The target is a type II toxin-antitoxin system death-on-curing family toxin from Methanothrix sp.

Target sequence: MDKVHAMAFDLKKGIIIIIHEDLIRRGGEVSGIRDEGTIDYILDKINGADDVFEKAAWALYMSRLHPFYDGNKRTAFVLAAMILRIYRYWIGKQDEEEIHQLLHKISNSDHECDVEDIKRWLKKKSRRWWATVQRTLYDYS

Starting minibinder sequence: SLTEKQRELIKEFIRLEFVFLSLLFNFDPDKFRKNFGKILEKQDDTLEYIDENYGDDPEFQEEFEKMWEEMEKEFQ

Every structure and binding outcome here is a computed prediction, and none has been measured in the lab.

What happens with L21M/F27W? Binder Leu21, in helix 1, rests against target Val4 and Ile86, while loop residue Phe27 lies on target Lys12, Gly14, Ile15 and Ile18. The modelled interaction gets weaker, so the starting design stays. Trp27 finds no new partners, and Met21 keeps only Ile86. Losing Val4 may matter, though the bulkier ring could also be responsible.

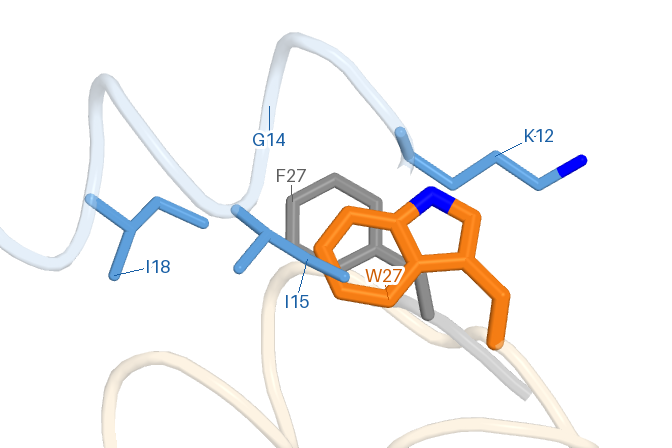
F27W beside target Lys12, Gly14, Ile15 and Ile18, with the old side chain gray, the new one orange and target residues blue. Throughout, dashed lines are the polar contacts of just the one model drawn; the text counts only contacts that most of the models share.

How about F27Y/E65K? This adds a hydroxyl to the same loop ring and reverses the charge of binder Glu65, which touches target Trp130 from helix 3. Predicted binding is essentially unchanged, and neither mutation is kept. Both new residues retain the old partners, suggesting that the loop has room for tyrosine and the Trp130 contact needs no particular charge.

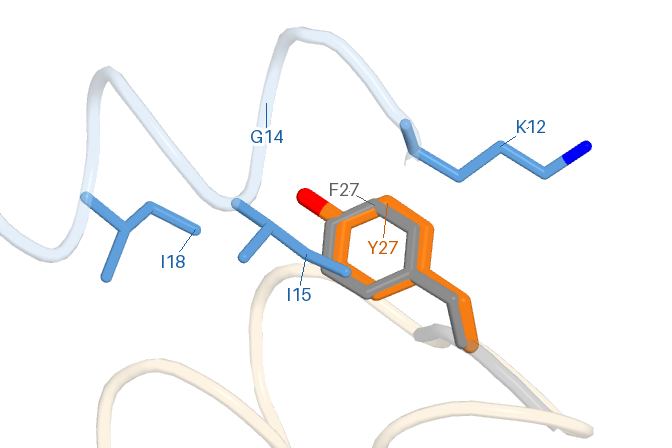
F27Y with target Lys12, Gly14, Ile15 and Ile18.

What does G37S/D44Q do in helix 2? Binder Gly37 only grazes target Arg26, and Asp44 forms a salt bridge with target Arg85. The result is a predicted gain, making this the best design so far. Gln44 hydrogen-bonds to the backbone of target Ile91, while Ser37 sits lightly against Asp22 and Arg26. Glutamine's longer reach may suit that backbone, and serine may steady the helix relative to glycine, but their effects cannot be separated.

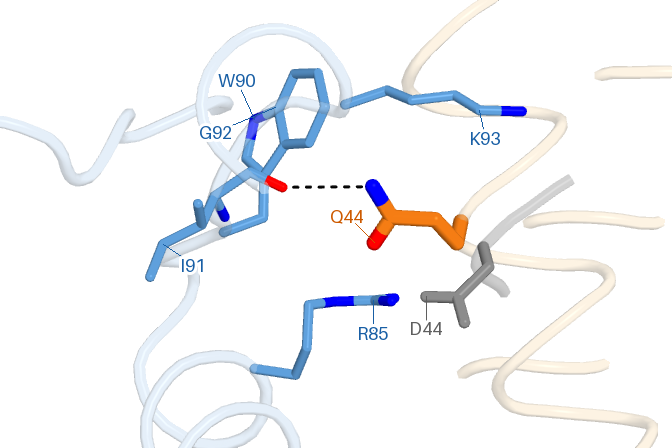
D44Q among target Arg85, Trp90, Ile91, Gly92 and Lys93.

What follows from adding F32A/F36E? Both rings belong to binder helix 2 and touch target Ile18 and Ile19, with Phe32 also reaching Ile15 and Met82, and Phe36 reaching Asp22. The predicted loss is large, and the variant is dropped. Ala32 and Glu36 hardly meet the isoleucines, and the binder shifts on the target. A methyl group and a carboxylate are probably poor cover for such a greasy patch.

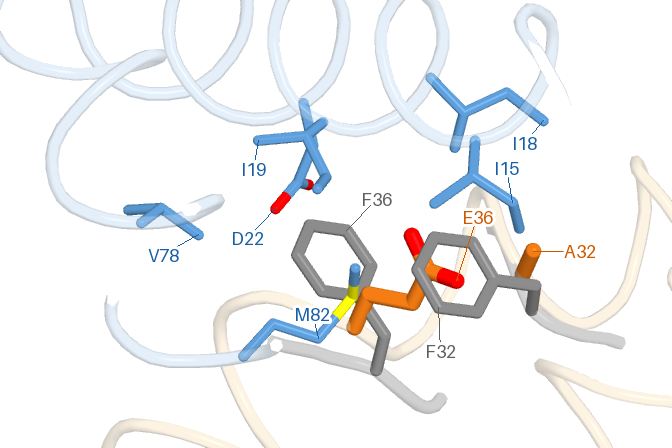
F32A and F36E facing target Ile15, Ile18, Ile19, Asp22, Val78 and Met82.

Does F13Y/F64Y make a difference? Binder Phe13, in helix 1, touches target Trp129, and Phe64, in helix 3, touches Trp129 and Trp130. The modelled interaction holds about level, so the variant is set aside. Tyr13 stays on Trp129, while Tyr64 meets target Trp130 and Ala131. Keeping the aromatic rings probably preserves enough packing.

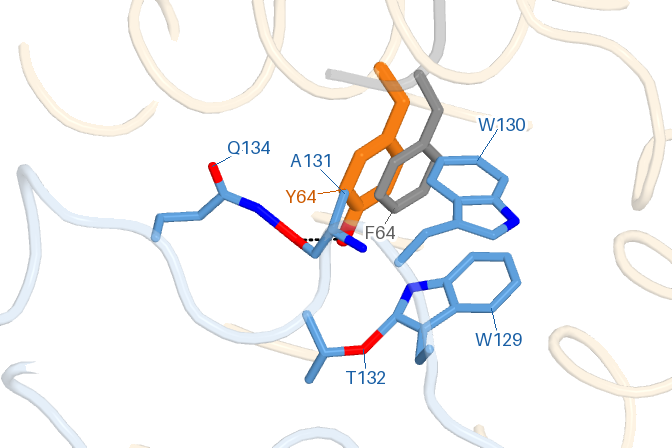
F64Y near target Trp129, Trp130 and Ala131.

Where does R33G/F60W lead? Binder Arg33, in helix 2, leans on target Ile18, whereas Phe60, in helix 3, has no lasting target contact. The pair brings a predicted loss and is discarded. Trp60 reaches target Trp130, but Gly33 merely brushes Ile18 and Asp22, and binder Leu24 and Phe25 leave target Phe9. Glycine removes a side chain and tends to loosen helices, which may outweigh the added contact.

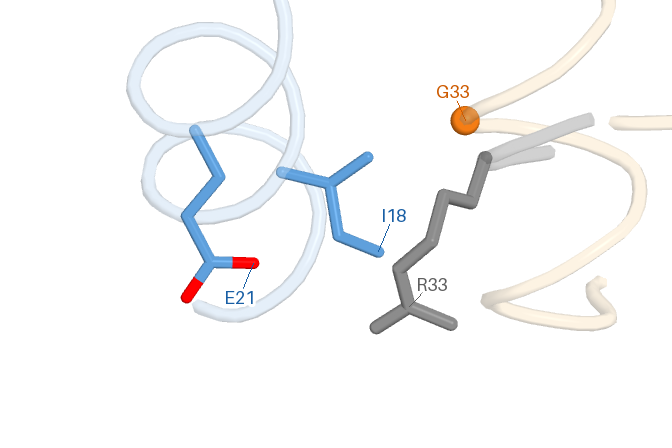
R33G beside target Ile18 and Glu21.

How does F13H/L24F fare? In binder helix 1, Phe13 sits on target Trp129, and Leu24 among target Phe9, Ile15, Met82 and Ile86. There is no appreciable change in predicted binding, and the best design so far stands. His13 keeps Trp129, and Phe24 adds target Leu11 to the leucine's partners. Binder Phe25 loses Phe9, however, so the packing may simply be redistributed.

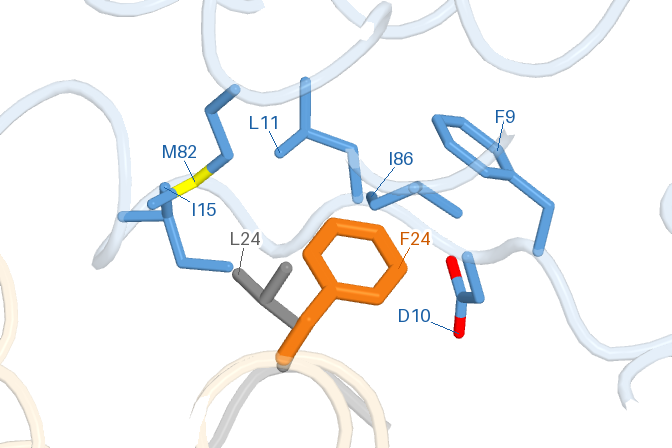
L24F among target Phe9, Leu11, Ile15, Met82 and Ile86.

What about F32V/F64D? Binder Phe32 covers target Ile15, Ile18, Ile19 and Met82, and Phe64 lies against target Trp129 and Trp130. The modelled interaction gets much weaker, so both phenylalanines stay. Val32 retains only Ile15 and Ile18, and Asp64 only Trp130. Valine is hydrophobic but probably too short, while aspartate offers a charge where tryptophans tend to prefer a broad nonpolar face.

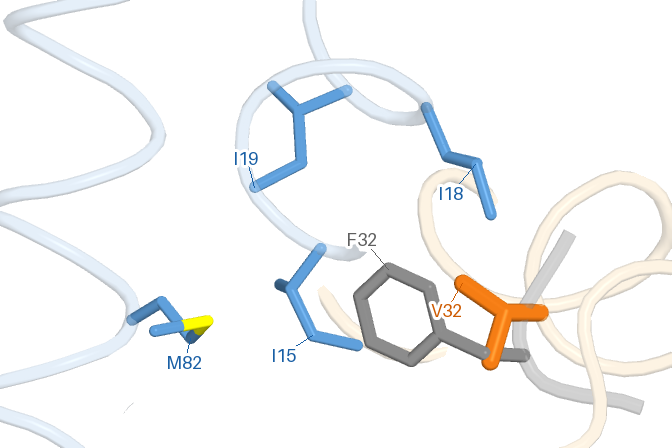
F32V against target Ile15, Ile18, Ile19 and Met82.

What comes of P29I/F64R? Binder Pro29, in helix 2, skims target Ile18, and Phe64 is again the ring on target Trp129 and Trp130. This variant gives a predicted loss and is not kept. Ile29 settles onto Ile18, but Arg64 loses Trp129 and lies close to target Arg88, and the binder changes position. Repulsion between the two arginines is a plausible contributor.

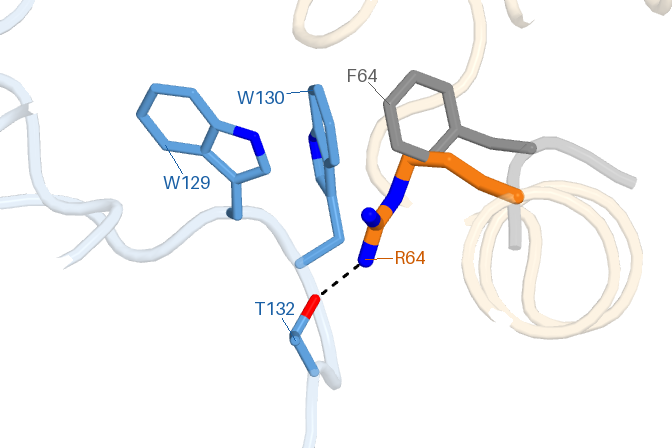
F64R near target Trp129, Trp130 and Thr132.

What is the effect of F18V/V19R? Binder Phe18 and Val19 are in helix 1, and neither touches the target consistently. Predicted binding stays about the same, and the mutations are left behind. Val18 and Arg19 make no regular contact either, which probably explains why such different side chains are tolerated.

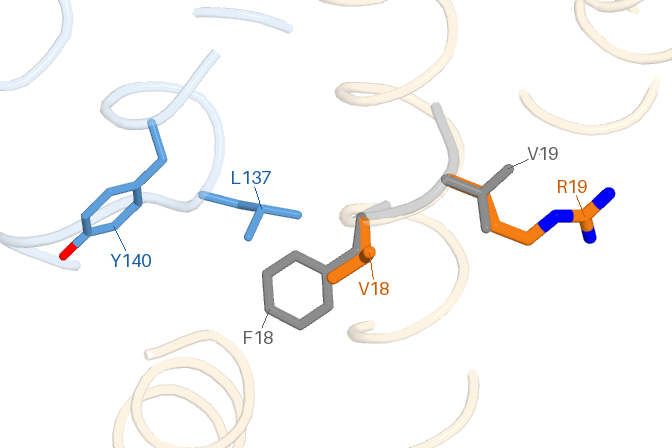
F18V and V19R, shown with target Leu137 and Tyr140.

How does helix 2 respond to E48S/D51M? Binder Glu48 lies along target Trp90, Gly92 and Lys93 and hydrogen-bonds to the Lys93 backbone. Binder Asp51 touches Trp90 and forms a salt bridge with target Arg127. The modelled interaction weakens, and the variant is dropped. Met51 spreads over target Trp90, Trp129 and Trp130, but the salt bridge is gone, and little Ser48 loses the hydrogen bond. The extra packing apparently fails to replace these polar links.

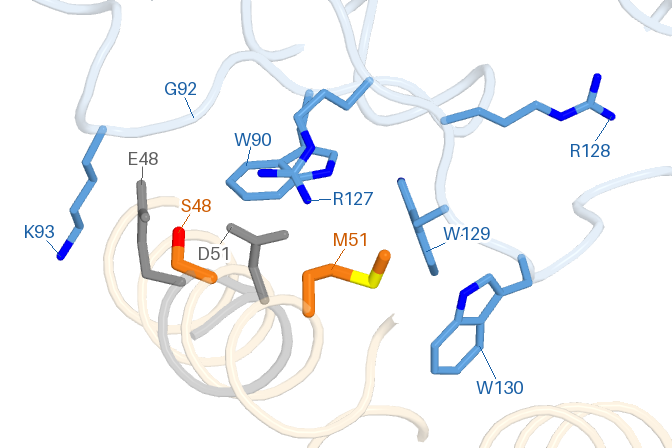
E48S and D51M with target Trp90, Lys93, Arg127, Trp129 and Trp130.

And E48Y/D51Q at the same positions? These again replace the binder's links to the target's Lys93 backbone and Arg127. A predicted loss follows, so both acids remain. Tyr48 touches Trp90 and Lys93 but hydrogen-bonds to target Glu96 instead, and neutral Gln51 keeps only Trp90. The particular bonds made by the original pair may count for more than polarity alone.

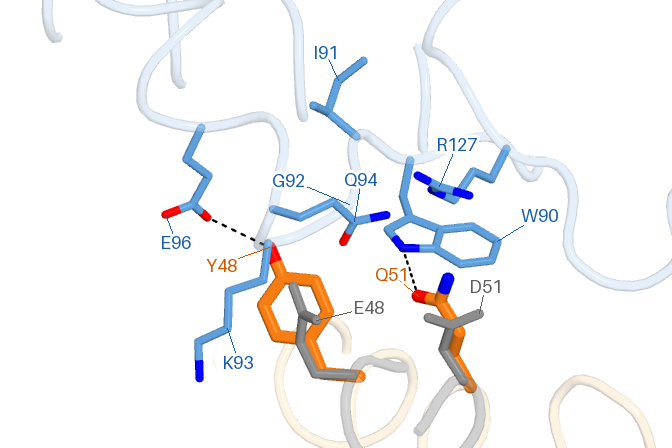
E48Y and D51Q with target Trp90, Lys93, Glu96 and Arg127.

What does D51L/F64I bring? It puts aliphatic side chains in place of binder Asp51, on target Trp90 and Arg127, and Phe64, on target Trp129 and Trp130. The modelled interaction becomes far weaker, and neither mutation carries forward. Leu51 touches only Trp90 and Ile64 only Trp130, while binder Gln44 loses its bond to target Ile91. Hydrophobicity alone seems a poor substitute for the charge, the ring, or both.

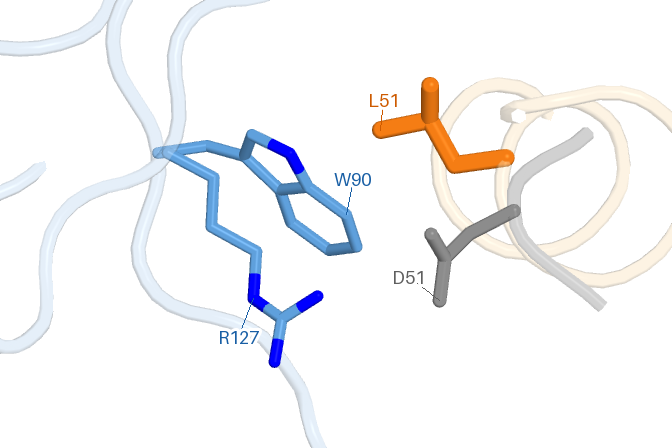
D51L beside target Trp90 and Arg127.

How does E17Y/F18L play out in helix 1? In the best design so far, binder Glu17 forms a salt bridge with target Arg85, and Phe18 has no regular partner on the target. The modelled interaction gets stronger, and this variant becomes the best design so far. Tyr17 hydrogen-bonds to the backbone of target Ile86 and rests against Trp129, while Leu18 makes no lasting contact. Tyrosine's combination of ring and hydroxyl is the likelier cause, although it is not tested alone.

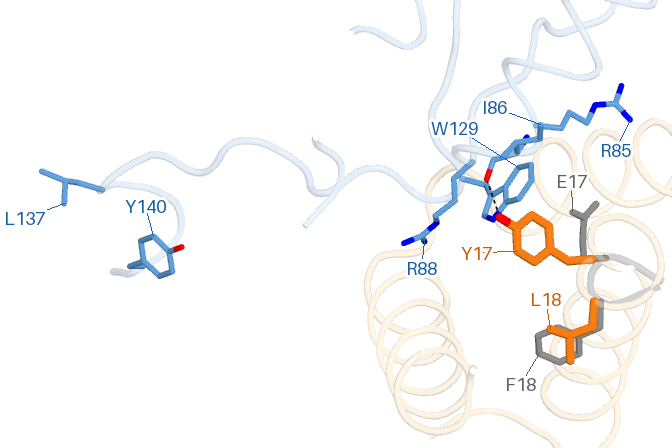
E17Y and F18L with target Arg85, Ile86, Arg88, Trp129, Leu137 and Tyr140.

What if E48K/D51E is added? Binder Glu48 still touches target Trp90 and bonds to the Lys93 backbone, and Asp51 still pairs with target Arg127. The outcome is a predicted loss, and the pair is discarded. Glu51 keeps Trp90 and Arg127 and adds a salt bridge to target Arg135. Lys48, however, gives up the backbone bond and puts a positive charge near Lys93, making it the more likely source of the loss.

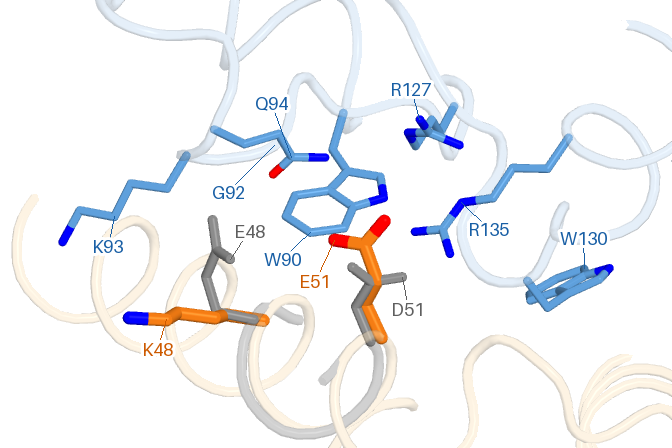
E48K and D51E with target Trp90, Lys93, Arg127 and Arg135.

What changes with L24V/P29E? Binder Leu24 now touches target Phe9, Met82 and Ile86, and Pro29 just reaches target Ile18. Predicted binding is much as before, and the variant is not adopted. Val24 keeps only Met82, but Glu29 meets Ile18 and binder Phe25 picks up Ile86. Those contacts may compensate for the shorter side chain.

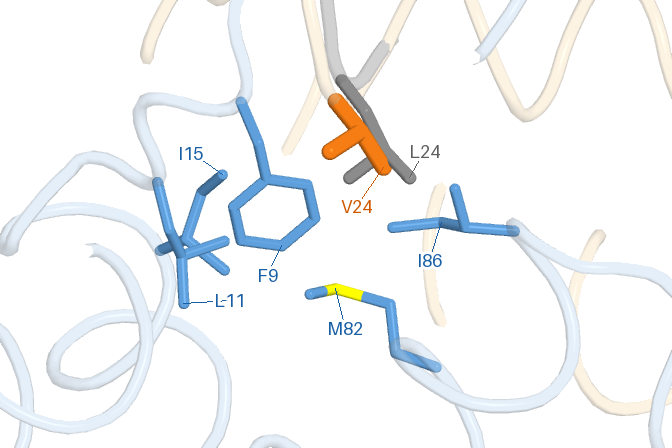
L24V among target Phe9, Leu11, Ile15, Met82 and Ile86.

The best design overall carries E17Y/F18L/G37S/D44Q, with a confidently modelled interface and a large predicted gain over the start.

Final sequence: SLTEKQRELIKEFIRLYLVFLSLLFNFDPDKFRKNFSKILEKQQDTLEYIDENYGDDPEFQEEFEKMWEEMEKEFQ

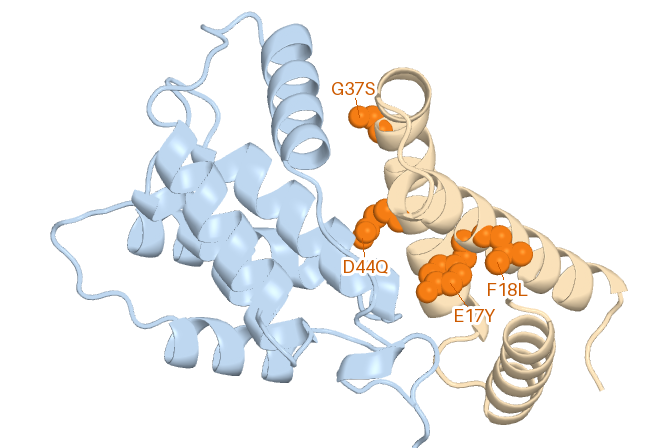
The whole final complex, with the target pale blue, the binder pale orange and side chains that differ from the start as orange spheres.

The predictions favor a binder that lays aromatic side chains over two regions of this target. Binder Phe27, Phe32 and Phe36 cover the patch around target Ile15, Ile18 and Ile19, and binder Phe20, Leu24 and Phe25 extend that cover across target Phe9, Met82 and Ile86. Binder Phe13, Tyr17, Phe64 and Trp68, helped by Leu47, gather around target Trp129 and Trp130. Some other rings appear acceptable at binder positions 13, 27 and 64, and position 24 tolerates both smaller and larger hydrophobic residues.

Around this packing, the predictions favor well-placed polar groups. Binder Tyr17, Gln44 and Glu48 hydrogen-bond to the target backbone at Ile86, Ile91 and Lys93, respectively, while binder Ser37 bonds to target Asp22 and Asp51 pairs with target Arg127. Both predicted gains include trading a salt bridge with target Arg85 for a backbone hydrogen bond.

Because the mutations come in pairs, lessons about single positions remain inferences. With that caution, the predictions argue against shrinking binder Phe32, putting a charge at 36 or glycine at 33, replacing the ring at 64 with a charged or aliphatic side chain, and giving up the acids at 48 and 51.